The target is a nuclear transport factor 2 family protein from Pseudomonadaceae, possibly just one domain of it: MDKQLPPPIAAFYSLSNGQEGLLLGQCFSADAVVVDERRSHVGLDEISAWLSEAQRLYRFRAEPLEFLDQGAQAIIPTKVTGTFPGSPIELRYVFHINGERIERLEIR

The starting minibinder: QRPISLLAIFLANALLRRRREGVFTVRVPKEDPPVEEQIEEFRRWLDGIGYLMYVDYEPLEEDDDSALYRVRFRFEEKPR

In silico complex, binder last:
């Protein structure tokens, strides 16, 4: 991978994997949105709950496998390891950033 | 160490993407555990984290080495 991850995306992976001293507001904008196949999670409180639920339920770890920079969005195939049967799996994280913060994350 | 199962991979993929129902096809080698046991393993794990799994499956094809199944699933959060 010839490009480094944008700082807010790198911080998101560190925070997802339990790095201490990071705050969600350092990764996401205050009005950011996370979209999964069920619903949108709007704002830092809902996004925090979304992330905490996954960490609690199946103690996941997320490893970015590559960075597909498409200008307006960054597509990052991510290896996800956890307690679920079938671990590890690959998910496709699609980020939209504005300046120094993530505005939108979609999981496909 | 658990054996990797394509059925479990499909179900885990759905769960982590927050998909609550769907249909997929999966080929199960005969050297792997029976499809019923793989489903029950996932159901038991999912039950332990507070979800119910409803599954229908049907054989589509079978040869000497494997069987192909259509699997329909639904995850449902248990009441509090």
């Amino acid at each position: 991978m010839d490009k480094q991850l944008p700082p807010p995306i790198a911080a998101f992976y560190s925070l997802s994997n339990g790095q201490e001293g990071l705050l969600l507001g350092q990764c996401f904008s205050a009005d950011a949105v996370v979209v999964d196949e069920r619903r949108s999670h709007v704002g830092l409180d809902e996004i925090s709950a979304w992330l905490s639920e996954a960490q609690r339920l199946y103690r996941f770890r997320a490893e970015p496998l590559e960075f597909l920079d498409q200008g307006a969005q960054a597509i990052i195939p991510t290896k996800v390891t956890g307690t679920f049967p079938g671990s590890p799996i690959e998910l496709r994280y699609v980020f939209h950033i504005n300046g120094e913060r993530i505005e939108r994350l979609e999981i496909r | 160490q658990r054996p990797i199962s394509l059925l479990a991979i499909f179900l885990a993929n759905a769960l982590l993407r927050r998909r609550r129902e769907g249909v997929f096809t999966v080929r199960v080698p005969k050297e792997d555990p029976p499809v019923e046991e793989q489903i029950e393993e996932f159901r038991r794990w999912l039950d332990g984290i507070g979800y119910l799994m409803y599954v229908d499956y049907e054989p589509l094809e079978e040869d000497d080495d494997s069987a192909l199944y259509r699997v329909r699933f639904r995850f449902e959060e248990k009441p509090r």

All structures and effects on binding here are computed predictions, best read as reasonable guesses, and none was measured.

## Round 1: L16P/R18K

Against the parent, here the starting design, L16P/R18K was predicted to underperform by a wide margin. The binder's L16, in its first helix, had nestled among the target's Y58, V80, F84, I89 and L91. R18, in the following loop, had formed salt bridges with target D36 and E53 and a hydrogen bond to the backbone of target W50. The variant had no reliable docking pose. Lysine keeps the charge, whereas proline distorts helices, so L16P was the likelier culprit, though neither was tested alone.

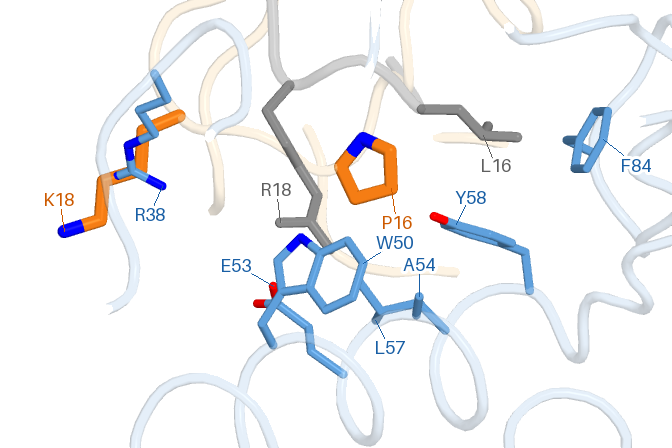
L16P/R18K overlaid on the parent's pose near target W50, E53, Y58 and F84, with old side chains gray, new ones orange and target residues blue. Throughout, dashed lines are the polar contacts of just the one model drawn; some don't hold up in repeat predictions, and the text doesn't count them.

## Round 2: A12Y/W45F

The binder with A12Y/W45F was expected to bind far less avidly than the parent. A12, in the first helix, had rested on target F84. W45, in the second, had lain against target Y58, T83, F84 and P85 and hydrogen-bonded to the T83 backbone. The variant could not be placed with confidence, and this round alone could not say which mutation was responsible.

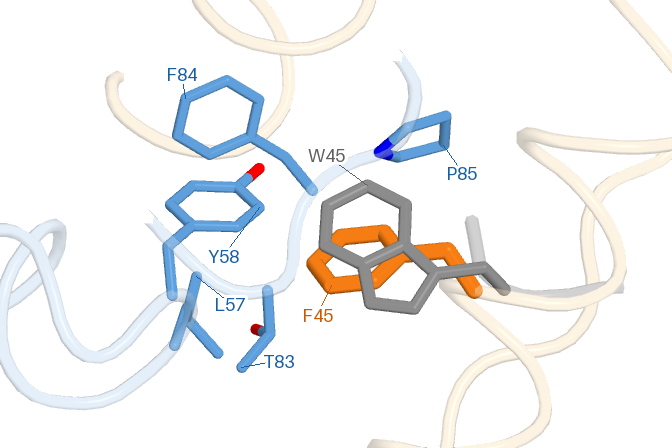
W45F with target Y58, T83, F84 and P85.

## Round 3: T25L

Given T25L, the binder would likely bind no differently, according to the prediction. Position 25 lies on the binder's first strand, and neither threonine nor leucine made a lasting contact with the target. The added hydrophobicity apparently had nothing to act on, and the parent was kept.

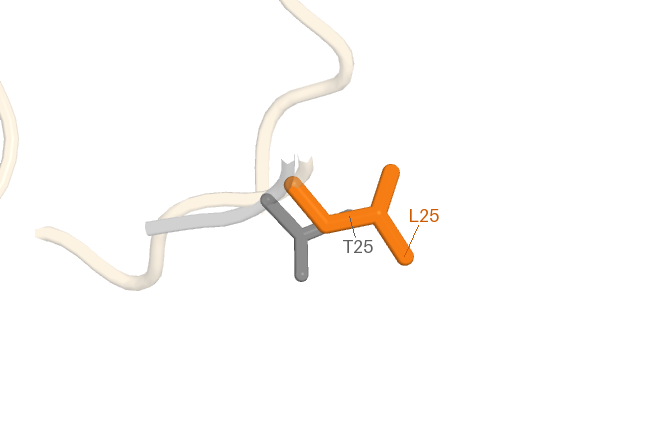
T25L, with no target residue close enough to be drawn.

## Round 4: A12Y

On its own, A12Y fell far short of the parent in predicted binding. Where the binder's alanine had sat against target F84, tyrosine left no dependable pose. The helix probably approaches the target too closely here to admit a ring. This mutation was enough to account for the loss in round 2.

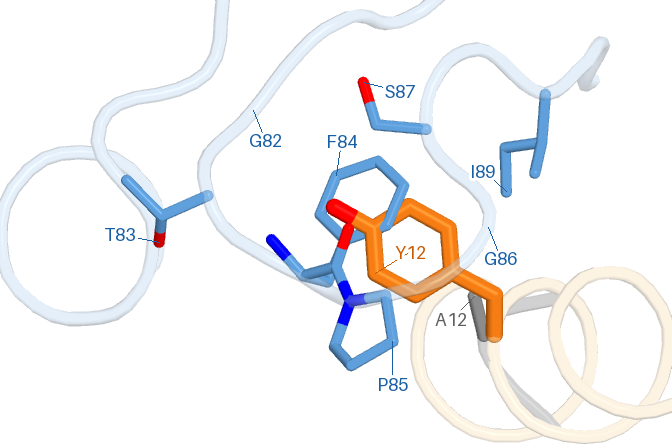
A12Y overlaid on the parent's pose, with target F84, P85, G86 and I89.

## Round 5: W45F

The binder with only W45F was expected to bind about as avidly as the parent. Phenylalanine still covered target T83, F84 and P85, but it lost contact with target Y58 and, lacking the indole NH, made no hydrogen bond to the T83 backbone. Aromatic packing on this loop therefore seemed to matter more than the hydrogen bond. With no gain, W45 stayed.

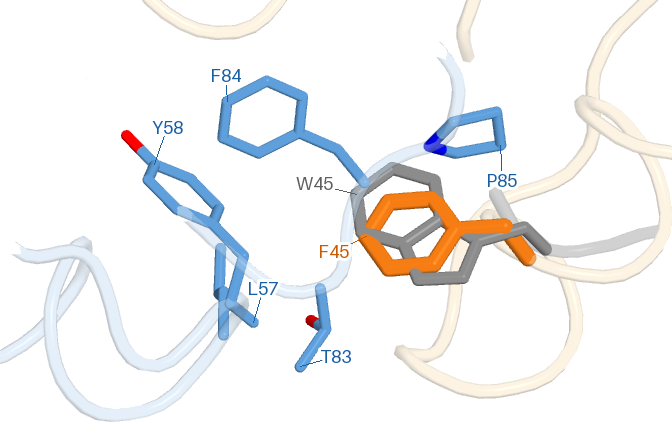
W45F beside target L57, Y58, T83, F84 and P85.

## Round 6: A8V/R17Y

With A8V/R17Y, the prediction was that the binder would bind much worse. Both sites are in its first helix. A8 had touched target P85, while R17 had packed against target E37, L91 and R108, engaging E37 through both a salt bridge and a backbone-to-backbone hydrogen bond. No convincing complex emerged. Tyrosine removes the charge, and branched valine is bulkier and less suited to a helix than alanine, so either could have contributed.

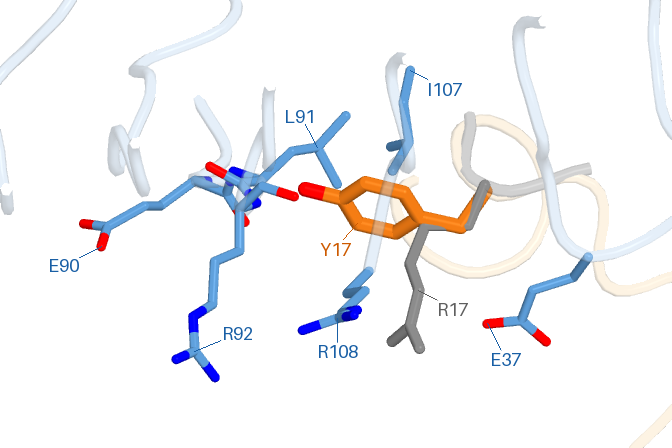
R17Y overlaid on the parent's pose, with target E37, L91, I107 and R108.

## Round 7: L15A

L15A underperformed the parent in predicted binding. The leucine, in the binder's first helix, had no persistent target contact, and alanine only grazed target Y58. Elsewhere, binder E41 reached target P85 and binder W45 gained a hydrogen bond to target T83, but the binder lost A8's contact with P85 and R19's salt bridge to target E37. The leucine may have helped position the helix, although the contacts did not establish that.

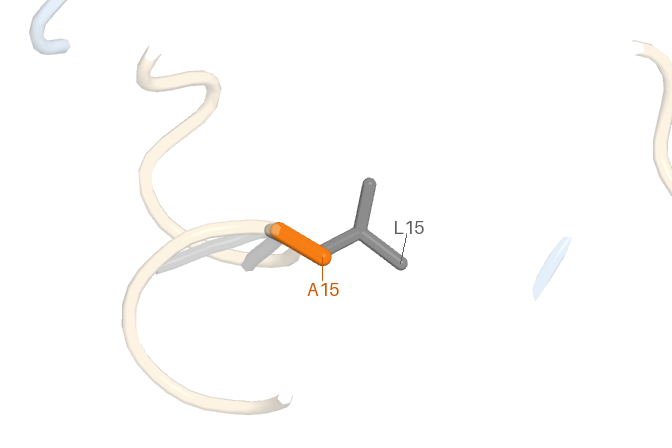
L15A, with no target residue near enough to appear.

## Round 8: R17V

The binder with R17V was expected to bind less avidly than the parent. Valine preserved the backbone hydrogen bond with target E37 and still packed on target E37 and L91, trading target R108 for I107. The salt bridge to E37 was gone, however. Hydrophobic contact apparently could not replace a long, positive side chain beside this acidic residue.

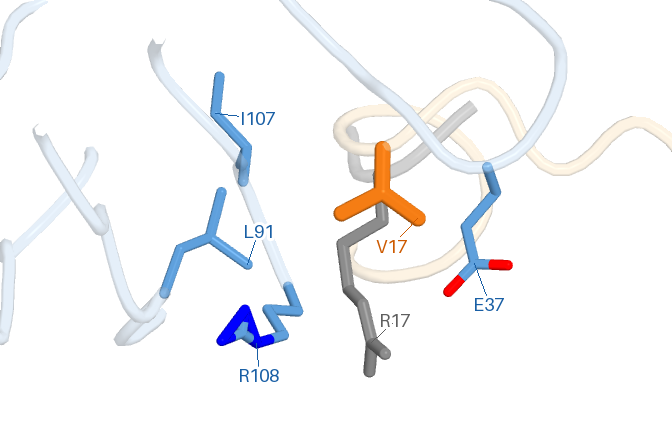
R17V with target E37, L91, I107 and R108.

## Round 9: R18G/I49R

Given R18G/I49R, the binder was predicted to bind better, and this variant became the parent. Glycine gave up the loop arginine's salt bridges to target D36 and E53 and its hold on target W50, merely brushing target D36, E37 and R38. In the second helix, R49 kept isoleucine's packing on target L57 while adding a hydrogen bond from its own backbone to target R56 and another to the L57 backbone. Binder W45 and Y51 also came onto L57, and binder E41 onto target P85.

Arginine can both pack with its long stem and donate hydrogen bonds, and glycine may have let the loop relax. The mutations came together, so neither could take the credit, but the old salt bridges were evidently dispensable in this combination.

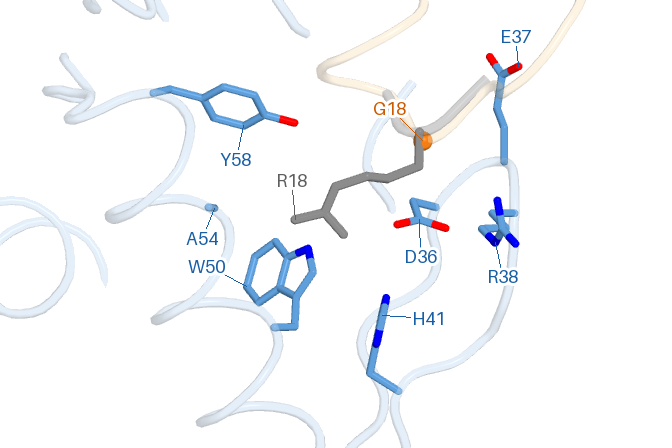
R18G with target D36, E37, R38 and W50.

## Round 10: N13S/R49K

N13S/R49K roughly matched the new parent in predicted binding. In the binder's first helix, asparagine had only skimmed target I89, E90 and L91, and serine likewise skimmed I89 and L91. Lysine retained the backbone hydrogen bond to target R56 and the packing on target L57, but not the bond to the L57 backbone, which thus seemed nonessential. Binder I9 gained contact with target G86, while binder W45 left L57. Neither mutation was kept.

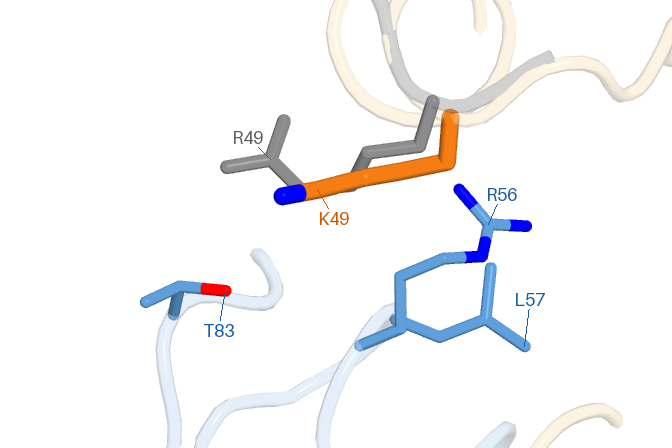
R49K with target R56, L57 and T83.

## Round 11: L15P

The binder with L15P was expected to bind far less avidly than the parent. In this parent, binder L15 packed on target Y58 and hydrogen-bonded to it through its own backbone. With proline, no trustworthy pose was found. Proline cannot donate a helical hydrogen bond, so it probably deformed the segment carrying binder L16 and R17, a more drastic change than the earlier trim to alanine.

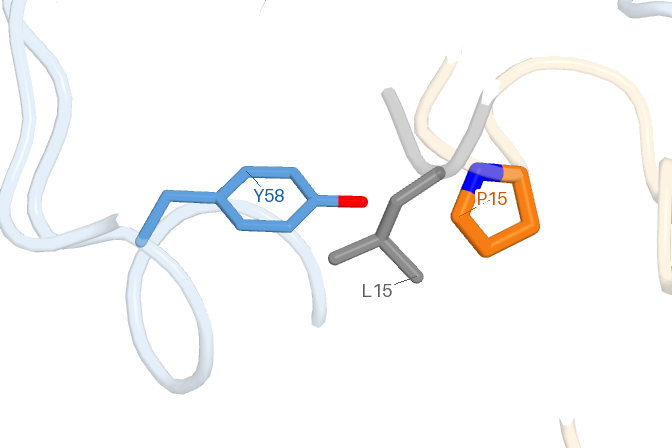
L15P overlaid on the parent's pose, with target Y58.

## Round 12: I9F/R20V

With I9F/R20V, the binder was predicted to bind much as before. Phenylalanine, in the first helix, settled onto target I89, where isoleucine had made only glancing contact with G86 and I89. Valine, in the loop, still packed on target R38 but removed the pairing of like charges. Binder Y51 gained a hydrogen bond to target E53, while binder A12 lost contact with I89. The changes may have been minor or may have cancelled, and the parent was retained.

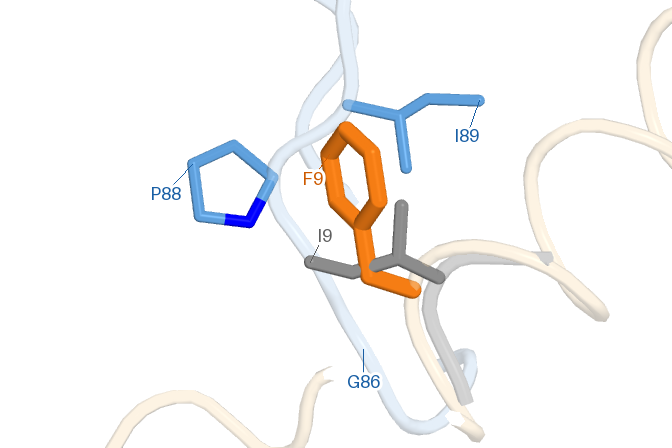
I9F with target G86, P88 and I89.

## Round 13: R17Q/R19K

R17Q/R19K trailed the parent badly in predicted binding. Both binder arginines had formed salt bridges with target E37. Glutamine kept the backbone hydrogen bond to E37 and the packing on target L91 and R108, and lysine, in the loop, still touched E37, but neither salt bridge survived. Binder N13 picked up contact with target I89, and binder R80 came near the like-charged target R56. Leaving E37 unpaired was the most plausible cause, consistent with R17V, though the two mutations' shares were unknown.

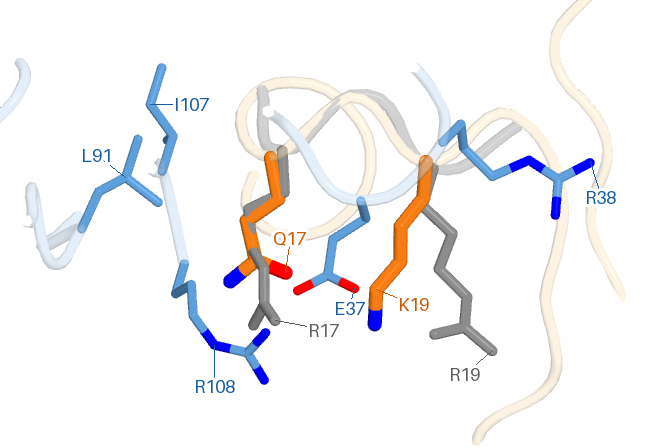
R17Q/R19K with target E37, R38, L91 and R108.

## Round 14: L16F

The binder with L16F was expected to bind less avidly than the parent. Phenylalanine reached all of leucine's hydrophobic partners and added target F60, while binder I9 gained target G86 and binder Y51 hydrogen-bonded to target E53. However, binder A12 came off target I89, and binder W45 lost both its contact with target L57 and its bond to the target's T83 backbone. The larger ring probably wedged its neighbors out of place.

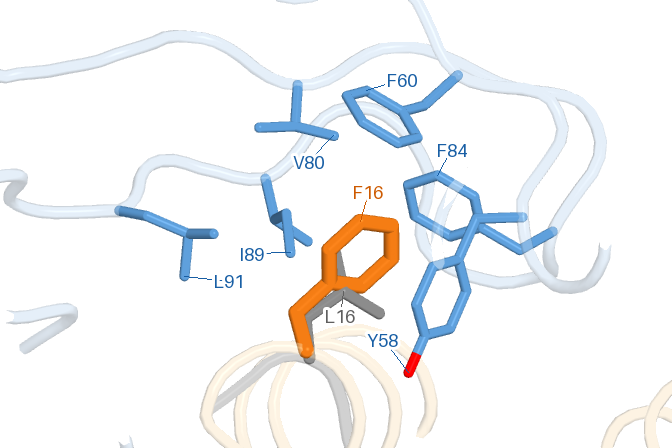
L16F among target Y58, F60, V80, F84, I89 and L91.

## Round 15: R17N/Y51H

Given R17N/Y51H, the binder would likely bind much worse, the prediction indicated. R17 had been paired with target E37, and Y51, on the binder's second strand, had leaned on target L57. The variant yielded no credible pose. Short, neutral asparagine cannot form the salt bridge, which fitted the earlier losses at position 17, but the smaller, more polar histidine may also have played a part.

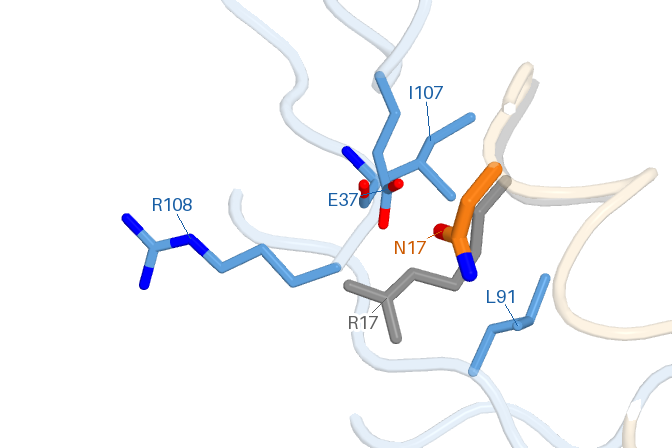
R17N overlaid on the parent's pose, with target E37, L91, I107 and R108.

## Round 16: A12R

In predicted binding, A12R landed far below the parent. The binder's alanine had been tucked against target F84 and I89, and with arginine the complex could not be modelled reliably. Since both tyrosine and arginine had this effect despite their different chemistry, lack of room was the simplest explanation.

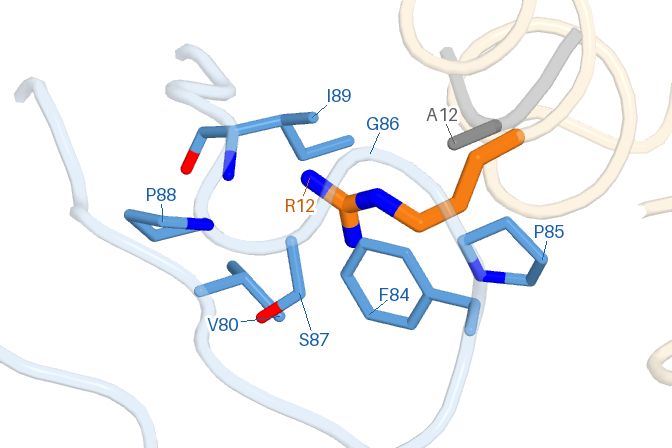
A12R overlaid on the parent's pose, with target V80, F84, P85 and I89.

## Round 17: N13R

The binder with N13R was expected to bind more avidly than the parent, and the mutation was kept. Asparagine had hardly reached the target's strand, whereas arginine packed on target I89 and hydrogen-bonded to the backbone of target E90. Binder I9 also gained contact with target G86. The extra length probably bridged a gap that neither asparagine nor serine could span.

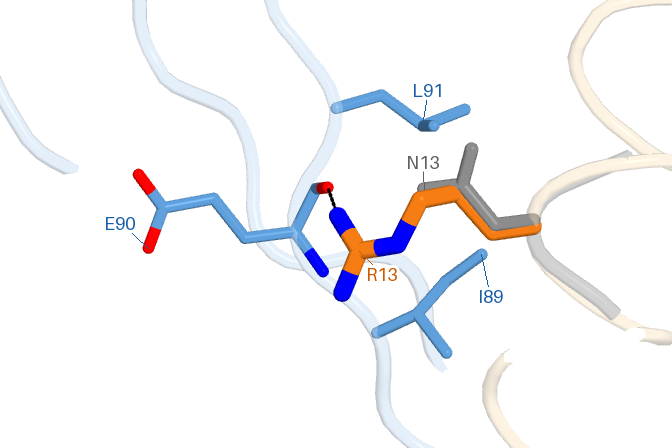
N13R with target I89, E90 and L91.

## The final design and what the target wants

The best design carried N13R/R18G/I49R, had a confidently modelled interface and was predicted to bind better than the start: QRPISLLAIFLARALLRGRREGVFTVRVPKEDPPVEEQIEEFRRWLDGRGYLMYVDYEPLEEDDDSALYRVRFRFEEKPR

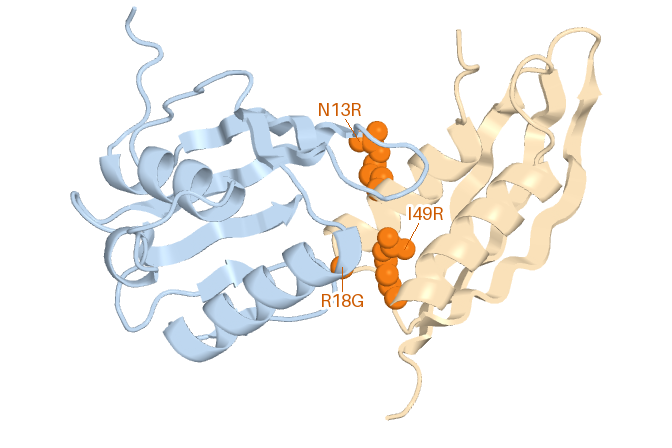
The whole final complex, with the target pale blue, the binder pale orange and the side chains that differ from the start as orange spheres.

The predictions favored a close-fitting first helix, with leucine at binder position 16 in the target's hydrophobic patch of Y58, V80, F84, I89 and L91, and a small alanine at 12 against F84 and I89. In the second helix, either tryptophan or phenylalanine at 45 served to cover the target's T83 to P85 loop.

Around that core, they favored arginine at binder positions 17 and 19 to pair with target E37, with the firmer evidence at 17, and arginine at 13 to reach target I89 and the E90 backbone. A long, basic residue at binder position 49 suited target R56 and L57, although its benefit was seen only together with glycine at 18.

The changes to avoid, on these predictions, were bulk at binder position 12, a larger ring at 16, trimming L15, proline in the first helix and anything that left target E37 without its salt bridges.